Scientist: What is the target, and what do we start from?

Colleague: A DUF930 domain-containing protein from the bacterium Komagataeibacter, perhaps just one domain of it. The binder is a 74-residue minibinder. All structures and outcomes discussed here are computed, not measured, so real binding remains unknown.

Target sequence: MNAMRCLCAGLGLLAMLRPACGAPVVAGPSPAERRIIDRQISRIADPATRRAVQGQDMAWQMTTFLCENAARAVLVRMGSQPHRFFLQDAGPGSQVVASAALVSGRGQFLRAGNGIEWVGFTWACHLDPATGHVVRLDVTPTGPVQAGP

Starting binder: MSEELKKKLLKAAKEIKKEYGAEVERHKGQVIIKVSEEKWLFAAKDLEKIGISEFEVMLENGNVIIRIPLFKLP

A model of the two together, with the target as the first chain:
Amino acid sequence: MNAMRCLCAGLGLLAMLRPACGAPVVAGPSPAERRIIDRQISRIADPATRRAVQGQDMAWQMTTFLCENAARAVLVRMGSQPHRFFLQDAGPGSQVVASAALVSGRGQFLRAGNGIEWVGFTWACHLDPATGHVVRLDVTPTGPVQAGP
Amino acid sequence: MSEELKKKLLKAAKEIKKEYGAEVERHKGQVIIKVSEEKWLFAAKDLEKIGISEFEVMLENGNVIIRIPLFKLP
């Protein structure tokens, strides 16, 4: 975890708050995005579930609470069943927070219809850090996912 | 979330594990069921019977991963 940069003092001091100091910058949500995420988490009634969700990494929280609803509309238009898609496959790096304005990753959806057809894709969630809202969500199909070798 | 629905889910997950040879775990506020491609539609139907129709599915190496976020249960 790269919680401290510039090897600056901890809370309340200095260098950790200077993203332009030449130390690595840990990407994370803007204040507006954090407010939206925290509000949704606070509405989880079961305390054990709420704590488990609070413990998820930031990429997961941003994907789940900022991007997923916008992704559903796009994926359904592309032929997905409404709730049969993943934005977070199991592999390393399946979600990347490039900045408060951009989260991207891989996923799969199950095509609506009579047969079983799995479609792989990459996605890019473009956010407005000032409001926490999705500006655009891009999905690029990567082709069918094999049902097995 | 209703504690009754959560109890039904946990019971259904145990039955799915036993009946279809699935792997079941709870992880980070989710119930995760890994079941063969051959059996996953039966498991999905079992979940729908108890009122759980919103779950994510992914194909992984001949298995289907069913993921039920507990925080989204009604």

Scientist: What does the site look like?

Colleague: It mixes greasy and charged patches. Target helices supply Val53, Trp60, Phe65 and Glu68; strands supply Phe86, Leu110 and Trp118; loops add Asp46, Arg84, Asp89 and the stretch from Val145 to Gly148. The binder lays its third strand, residues 56 to 59, across the middle, while its Phe71 packs among Ile44, Val53, Trp60, Thr64 and Phe65 of the target.

Scientist: Take a mutant with E56R, M58Q, L59A and R67E. In which direction does binding to the target move?

Colleague: Downward: a large decline is predicted, and the starting design stays the best. The model no longer places this binder reliably, so its new contacts can't be read. Before the edits, Met58 packs on the target's Phe86, Asp89 and Gln108, and Leu59 on Trp118, Val145 and Ala147. Losing greasy surface at both is a likely cause, but the four edits can't be separated.

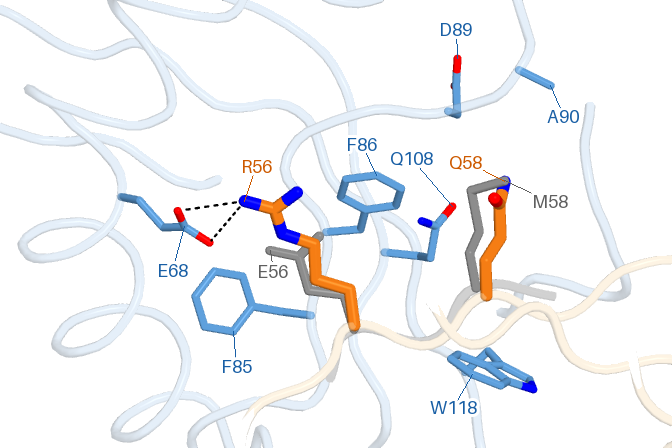
Close-up of M58Q and E56R, with the old side chain gray, the new one orange and target residues, including Glu68, Phe86 and Gln108, blue. Dashes in these pictures mark polar contacts in a single prediction; the text counts only contacts that most of the models share.

Scientist: Next, L41R, E56Q, L59R and R67T together. Does this mutant gain or lose affinity relative to the best design so far?

Colleague: It gains affinity, by prediction, and all four edits carry forward. Glu56 sits near the target's Glu68, two like charges; Gln56 hydrogen-bonds to Glu68 instead. Arg59 keeps Leu59's contacts and adds a side-chain hydrogen bond to the backbone of Val145. Thr67 still packs on Phe86, while residue 41 goes from packing on Ile116 to a glancing touch. Relief of the charge clash probably helps, though the credit is shared.

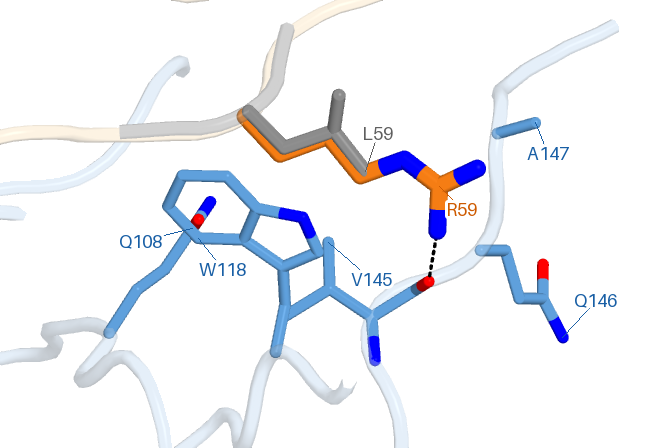
Close-up of L59R, with target residues Gln108, Trp118, Val145, Gln146 and Ala147.

Scientist: From there, do E48K, E54K, Q56N and V57K favour binding or disfavour it?

Colleague: They disfavour it, with a large predicted loss, so none is kept. Again the modelled complex is too uncertain to show new contacts. What is at stake is clear: Glu48 forms a salt bridge with the target's Arg84, and Val57 packs on Arg84, Leu110 and Trp118. Lysines here would put positive charge near Arg84, a plausible reason for the drop, but the edits came as a group.

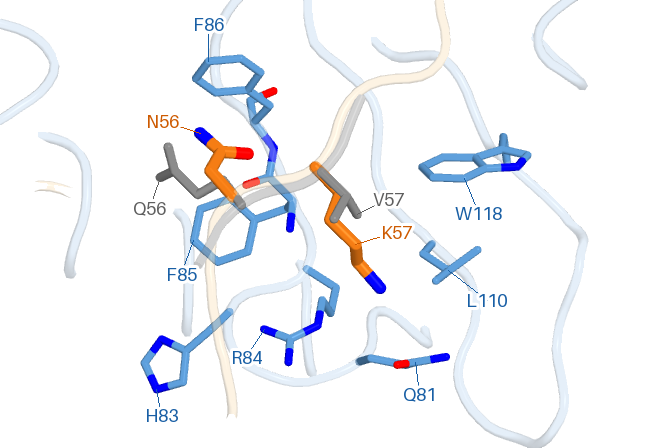
Close-up of V57K and Q56N, the variant laid onto the earlier design's pose, with target residues including Arg84, Phe86 and Trp118.

Scientist: If we introduced F55R and V64A, should we expect the binder to improve?

Colleague: No, a steep decline is expected, and the best design so far stands. Phe55 packs on the target's Arg84 and Val64 on Trp118; no dependable pose shows what replaces them. Both edits give up hydrophobic surface, which may be the cause.

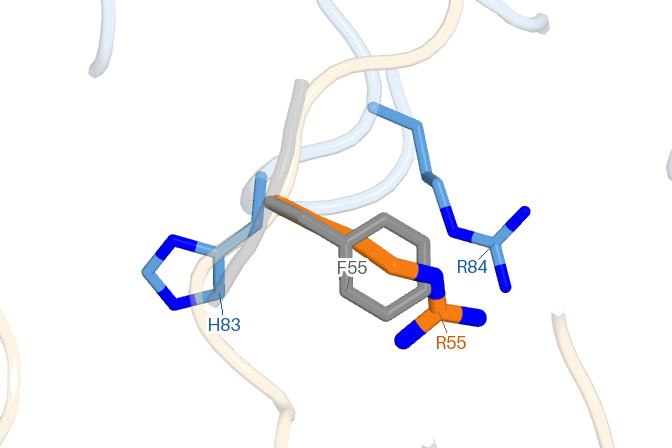
Close-up of F55R, with target residues His83 and Arg84.

Scientist: Does a mutant with K6I, S53G and E60K hold the target less well?

Colleague: No, the predicted hold is essentially unaffected, and the edits aren't carried forward. Ile6 loses Lys6's salt bridge with the target's Asp46 but still packs against it, and the binder's Glu3 now sits near that same acid. Gly53 keeps the backbone hydrogen bond to Arg84, as expected of a bond that doesn't use the side chain. Residue 60 only grazes Ala90 either way. Lys6's salt bridge seems to contribute little, unless another edit compensates.

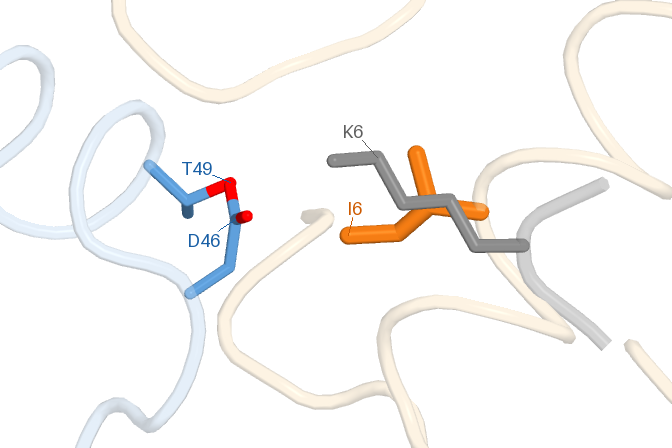
Close-up of K6I, with target residues Asp46 and Thr49.

Scientist: And M1D, R41Y and F55D: which way does binding go?

Colleague: Downward, and by a lot in the prediction, so this mutant is dropped. Met1 has no steady contact with the target, and Arg41 only brushes Asn114 and Ile116, which points to Phe55. Asp55 has the opposite charge to Arg84, yet the mutant falls just as the one with Arg55 did. Loss of the aromatic ring is the reading that fits both, although neither tests position 55 alone.

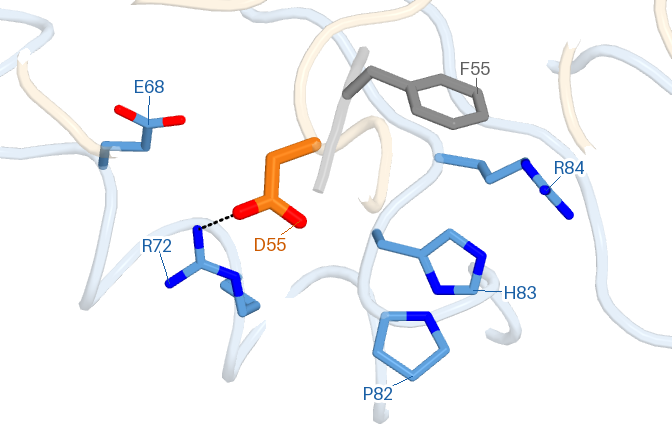
Close-up of F55D, with target residues including Glu68, His83 and Arg84.

Scientist: Relative to the best design so far, does the mutant with M1E, K28M and T67I gain or lose affinity?

Colleague: Neither, in the prediction; the best design so far is unchanged. Met28 loses Lys28's side-chain hydrogen bond to the backbone of the target's Gly55 but keeps its own backbone bond to Gln56. Ile67 packs on Phe86 as Thr67 did, and Glu1 touches nothing. Arg41, not itself edited, picks up contacts with Asn114 and Gly115, which may offset the loss at 28.

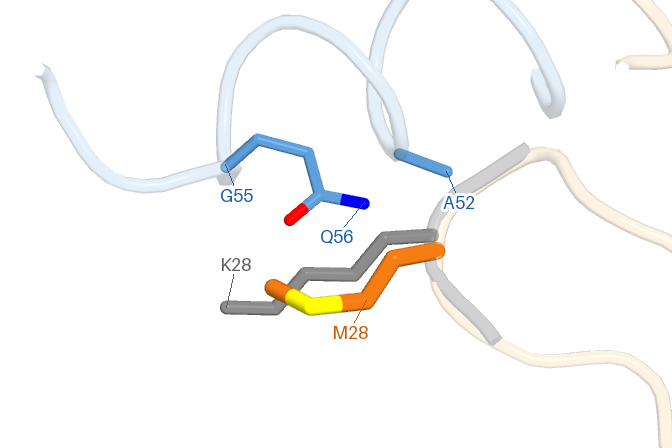
Close-up of K28M, with target residues Ala52, Gly55 and Gln56.

Scientist: Do F55R, R59A and N61P favour binding or disfavour it?

Colleague: They disfavour it strongly, by prediction, and are left out. The pose is again unreliable. Phe55's packing on Arg84 is at risk, and so is Arg59's, on Trp118, Val145 and Ala147. Asn61 merely skims Gly148 and Pro149. Shrinking residue 59 to alanine removes both reach and hydrogen bonding, a likely part of the loss alongside F55R.

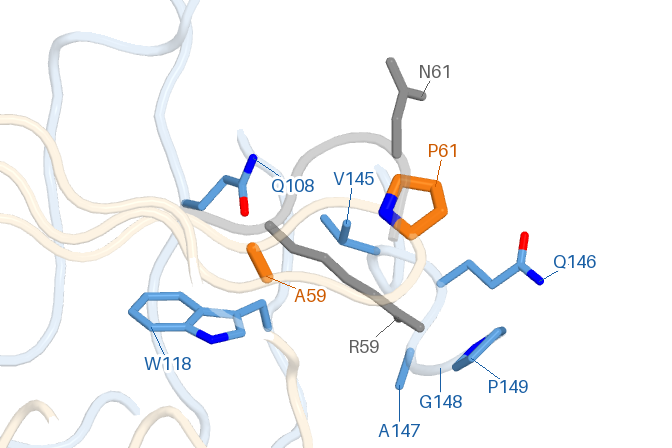
Close-up of R59A and N61P, with target residues including Trp118, Val145 and Gly148.

Scientist: If we introduced Q30R, R41S and T67R, should we expect an improvement?

Colleague: Yes, a large one is expected, and all three edits carry forward. Gln30 hardly meets the target, whereas Arg30 packs on Trp60 and forms salt bridges with Glu68 and Asp89. Arg67 bridges the same two acids, stays on Phe86 and hydrogen-bonds to the backbone of Leu87. Lys28 also swings to Asp89, giving up its backbone bond to Gln56. Ser41 lets go of the target altogether. Positive charge meeting an acidic pair is the probable reason.

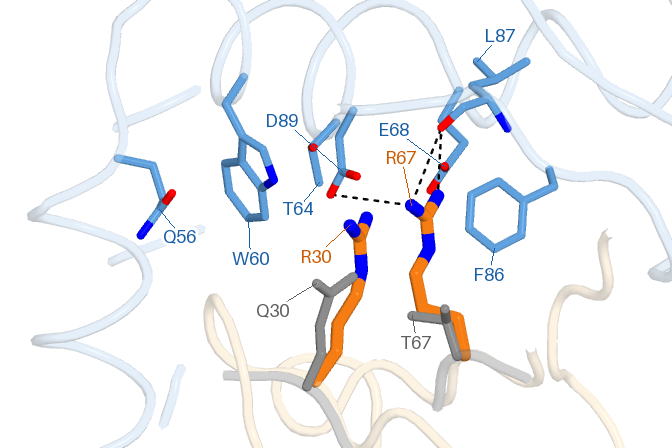
Close-up of T67R and Q30R, with target residues including Trp60, Glu68, Phe86 and Asp89.

Scientist: Do S53A and E54D weaken the binder's hold?

Colleague: No, the predicted hold stays about the same, and the best design so far remains in place. Ala53 makes the same backbone hydrogen bond to Arg84. Asp54 still packs on the target's His83 and adds a hydrogen bond to it. Asp54 keeps the acid's charge, so little changes chemically.

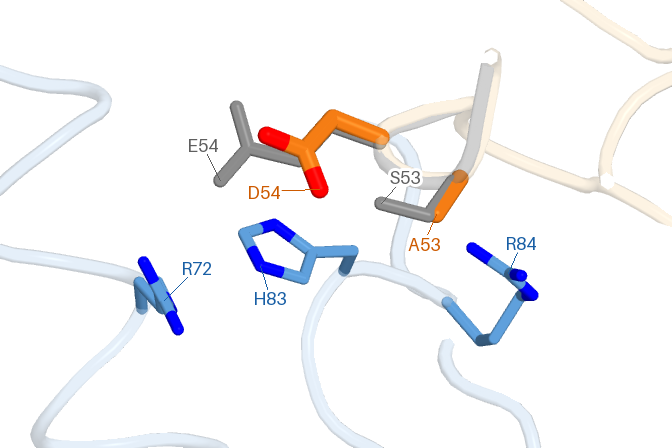
Close-up of E54D and S53A, with target residues Arg72, His83 and Arg84.

Scientist: In which direction do G62A, L70K and F71L take it?

Colleague: Downward: a plain decline is predicted, and the edits are discarded. Phe71 packs on Ile44, Val53, Trp60, Thr64 and Phe65; Leu71 keeps only Val53. Lys70 loses a faint touch on Thr49, and residue 62 contacts nothing in either form. Arg59 also drops its side-chain bonds to the Val145 and Gln146 backbones. Leucine is probably too small to replace the aromatic ring.

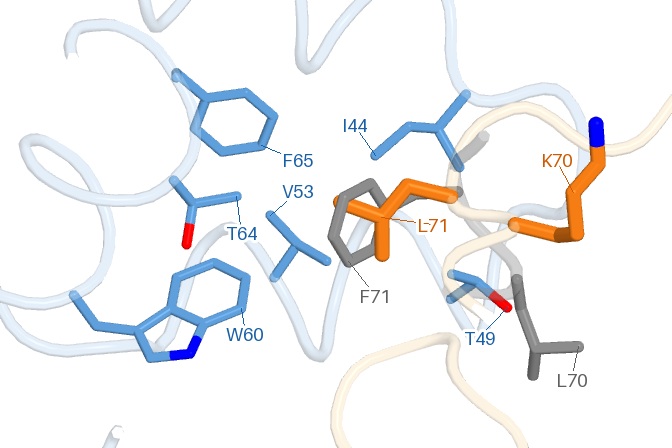
Close-up of F71L and L70K, with target residues including Ile44, Val53, Trp60 and Phe65.

Scientist: What about K28P with R67Y: does that mutant gain or lose affinity?

Colleague: It loses a great deal of predicted affinity, so Lys28 and Arg67 stay. Pro28 has no charge for Asp89 and makes only a backbone bond to Thr49. Tyr67 still packs on Phe86 but gives up Glu68, Asp89 and the Leu87 backbone. Arg30 loses Asp89 as well. Taking two positive charges from the acidic patch is the likely reason. K28M did no predicted harm earlier, but Lys28 had no salt bridge with Asp89 then.

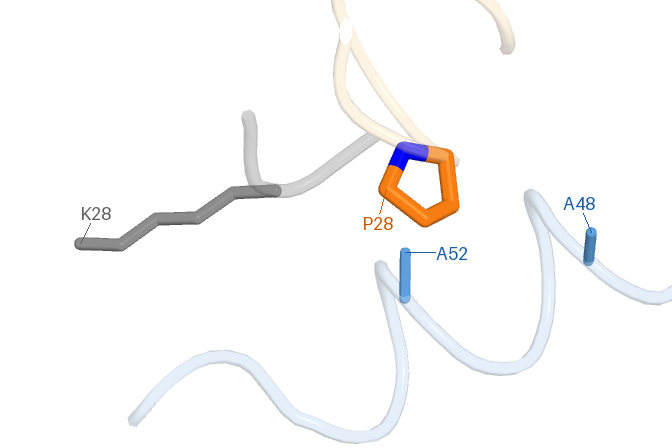
Close-up of K28P, the old binder laid onto the new pose, with target residues Ala48 and Ala52.

Scientist: Do M58L and R59K favour binding?

Colleague: No, they disfavour it, with a large predicted loss, and the best design so far holds. Lys59 keeps the charge but packs only on Trp118, losing the bonds to Gln108, Val145 and Gln146. Leu58 stays on Phe86 and Gln108 but leaves Gln88. Arg67 lets go of Glu68 too. Positive charge alone is apparently not enough at 59; arginine's greater capacity for hydrogen bonding seems to matter.

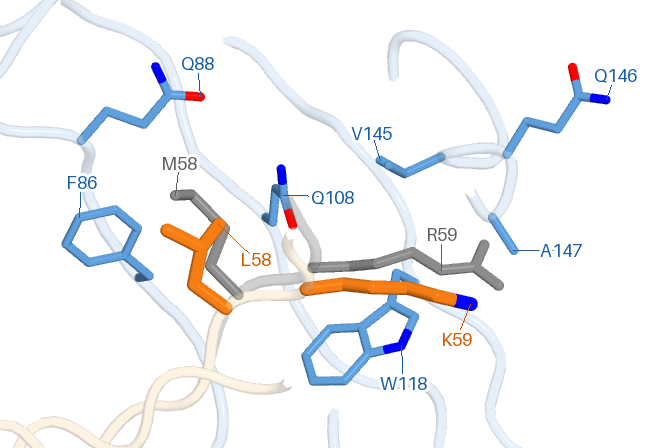
Close-up of R59K and M58L, with target residues including Phe86, Gln108, Trp118 and Val145.

Scientist: Should we expect improvement from K28Q, S53N, M58L and R59Y?

Colleague: No, expect a sharp decline, on the prediction; nothing is kept. Tyr59 retains the backbone bond to Gln108 and packs on Trp118 and Ala147, but the hydrogen bonds to the Val145 and Gln146 backbones go. Gln28 bonds to Gln56 in place of Asp89, and Leu58 comes off Phe86. Asn53 keeps its backbone bond to Arg84. Lost charge at 28 and 59 may explain much of it, with no way to divide the blame.

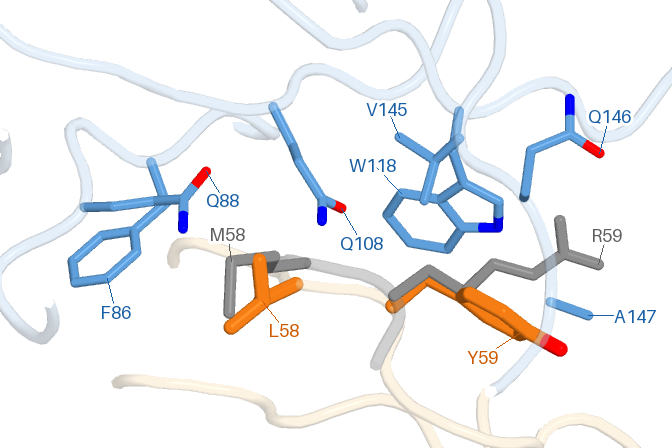
Close-up of R59Y and M58L, with target residues including Phe86, Gln108, Trp118 and Val145.

Scientist: Does the pair Q56N and R59E loosen the hold?

Colleague: Yes, the hold is predicted to be much reduced, and the pair is rejected. Glu59 keeps Trp118 and the backbone bond to Gln108, but nothing at Val145, Gln146 or Ala147. Asn56 bonds to the backbone of Phe85 rather than to Glu68. Arg30 and Arg67 each lose a salt bridge, to Asp89 and Glu68 respectively. The shorter Asn56 probably can't serve Glu68 as Gln56 does, and the reversed charge at 59 may add to the harm.

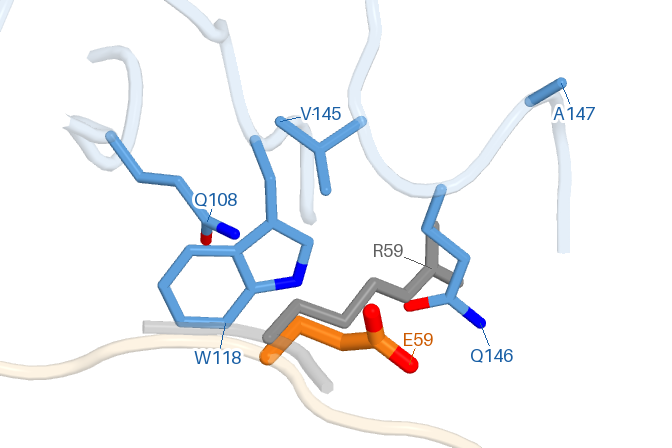
Close-up of R59E, with target residues Gln108, Trp118, Val145, Gln146 and Ala147.

Scientist: Which way does binding move with E48R and R67N?

Colleague: Downward, a plain predicted decline, so both original residues stay. Arg48 faces the target's Arg84, like charge against like, where Glu48 had a salt bridge. Asn67 still packs on Phe86 but loses both acids and the Leu87 backbone. Each edit spoils a charge pairing, the probable cause.

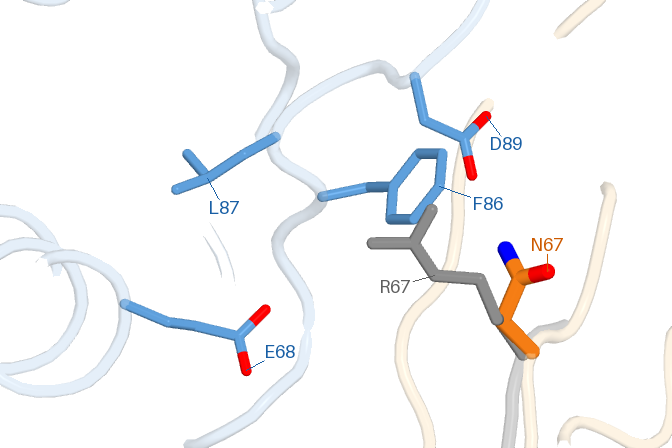
Close-up of R67N, with target residues Glu68, Phe86, Leu87 and Asp89.

Scientist: Does the mutant with R26N and R59A gain or lose affinity?

Colleague: It loses affinity in the prediction, plainly but not drastically, and the best design so far stays. Ala59 keeps the backbone bond to Gln108 and packing on Trp118 and Ala147, without the bonds to Val145 and Gln146. Asn26 loses Arg26's light touch on Asp46 and Thr49, and Lys28 loses Asp89. The missing arginine side chain at 59 is a likely contributor.

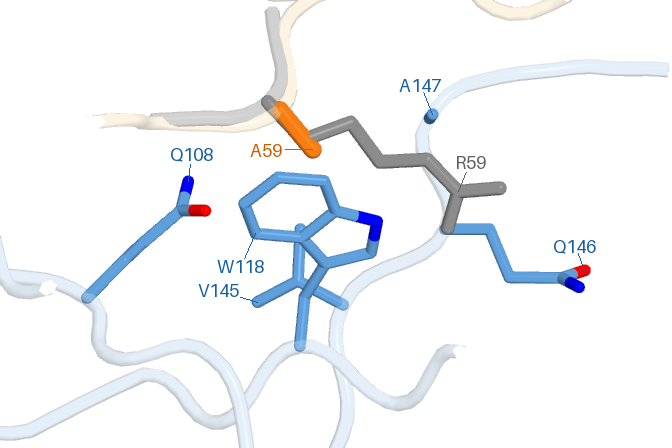
Close-up of R59A, with target residues Gln108, Trp118, Val145, Gln146 and Ala147.

Scientist: Do V57H and R59L favour binding or not?

Colleague: They disfavour it, and the predicted drop is large, so neither is adopted. His57 looks well placed: it hydrogen-bonds to Arg84 and packs on Arg84, Leu110 and Trp118. Leu59 keeps only Trp118 and the backbone bond to Gln108. Suspicion therefore falls on Leu59, which can't form arginine's side-chain hydrogen bonds, but the pair isn't separated.

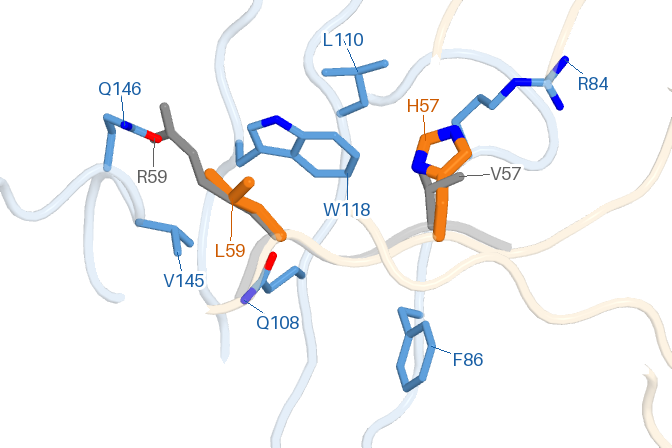
Close-up of R59L and V57H, with target residues including Arg84, Leu110, Trp118 and Val145.

Scientist: If we introduced S53P and L73P, should the binder improve?

Colleague: Yes, improvement is expected, and both edits carry forward. The contacts barely explain it. Pro53 keeps the backbone hydrogen bond to Arg84, and residue 73 has no steady contact before or after. Phe71 gains packing on Thr49, while Gln56 comes off Phe85. Proline's rigidity might steady the loops, but that is only an inference.

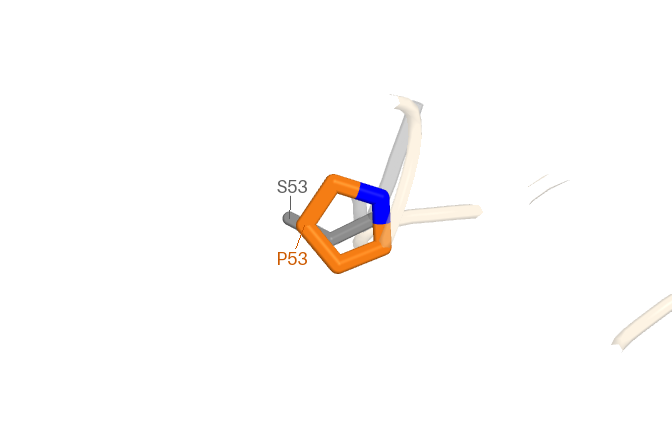
Close-up of S53P, with no target residue close enough to be drawn.

Scientist: So which design ends up best overall?

Colleague: This last one, predicted to be far better than the start. It differs by Q30R, L41S, S53P, E56Q, L59R and L73P; position 67 went from arginine to threonine and back.

Final binder: MSEELKKKLLKAAKEIKKEYGAEVERHKGRVIIKVSEEKWSFAAKDLEKIGIPEFQVMRENGNVIIRIPLFKPP

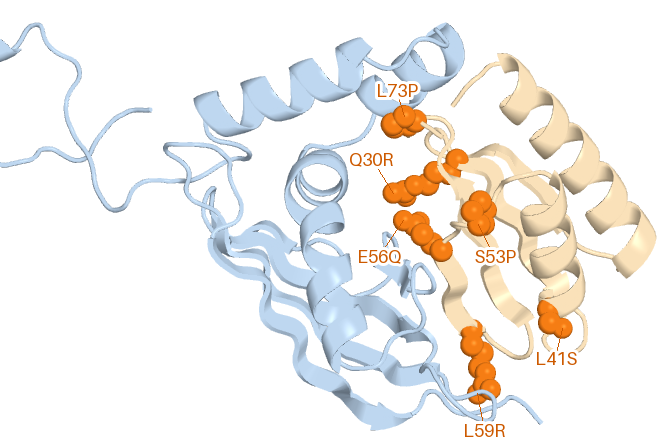
The whole final complex, target pale blue and binder pale orange, with the side chains that differ from the start as orange spheres.

Scientist: What does this target want from a binder, then?

Colleague: The predictions favor positive charge around Glu68 and Asp89: Arg30 and Arg67, with Lys28 helping once it reaches Asp89. They favor arginine at 59, which packs on Trp118 and bonds to the Val145 and Gln146 backbones. Alanine, lysine, tyrosine, glutamate and leucine there all came with declines, though always beside other edits.

Position 56 suits glutamine, neutral and long enough to bond to Glu68. Position 48 suits an acid facing Arg84. Phe55 and Phe71 look best left aromatic, and Val57, Met58 and Val64 hydrophobic, though His57 made reasonable contacts and no edit at these positions was tested alone.

Position 53 is forgiving, since its contact comes from the backbone, and Lys6 looks replaceable. What to avoid is extra positive charge near Arg84, negative charge near Glu68, and trading away Arg59's hydrogen bonds for bulk or charge alone.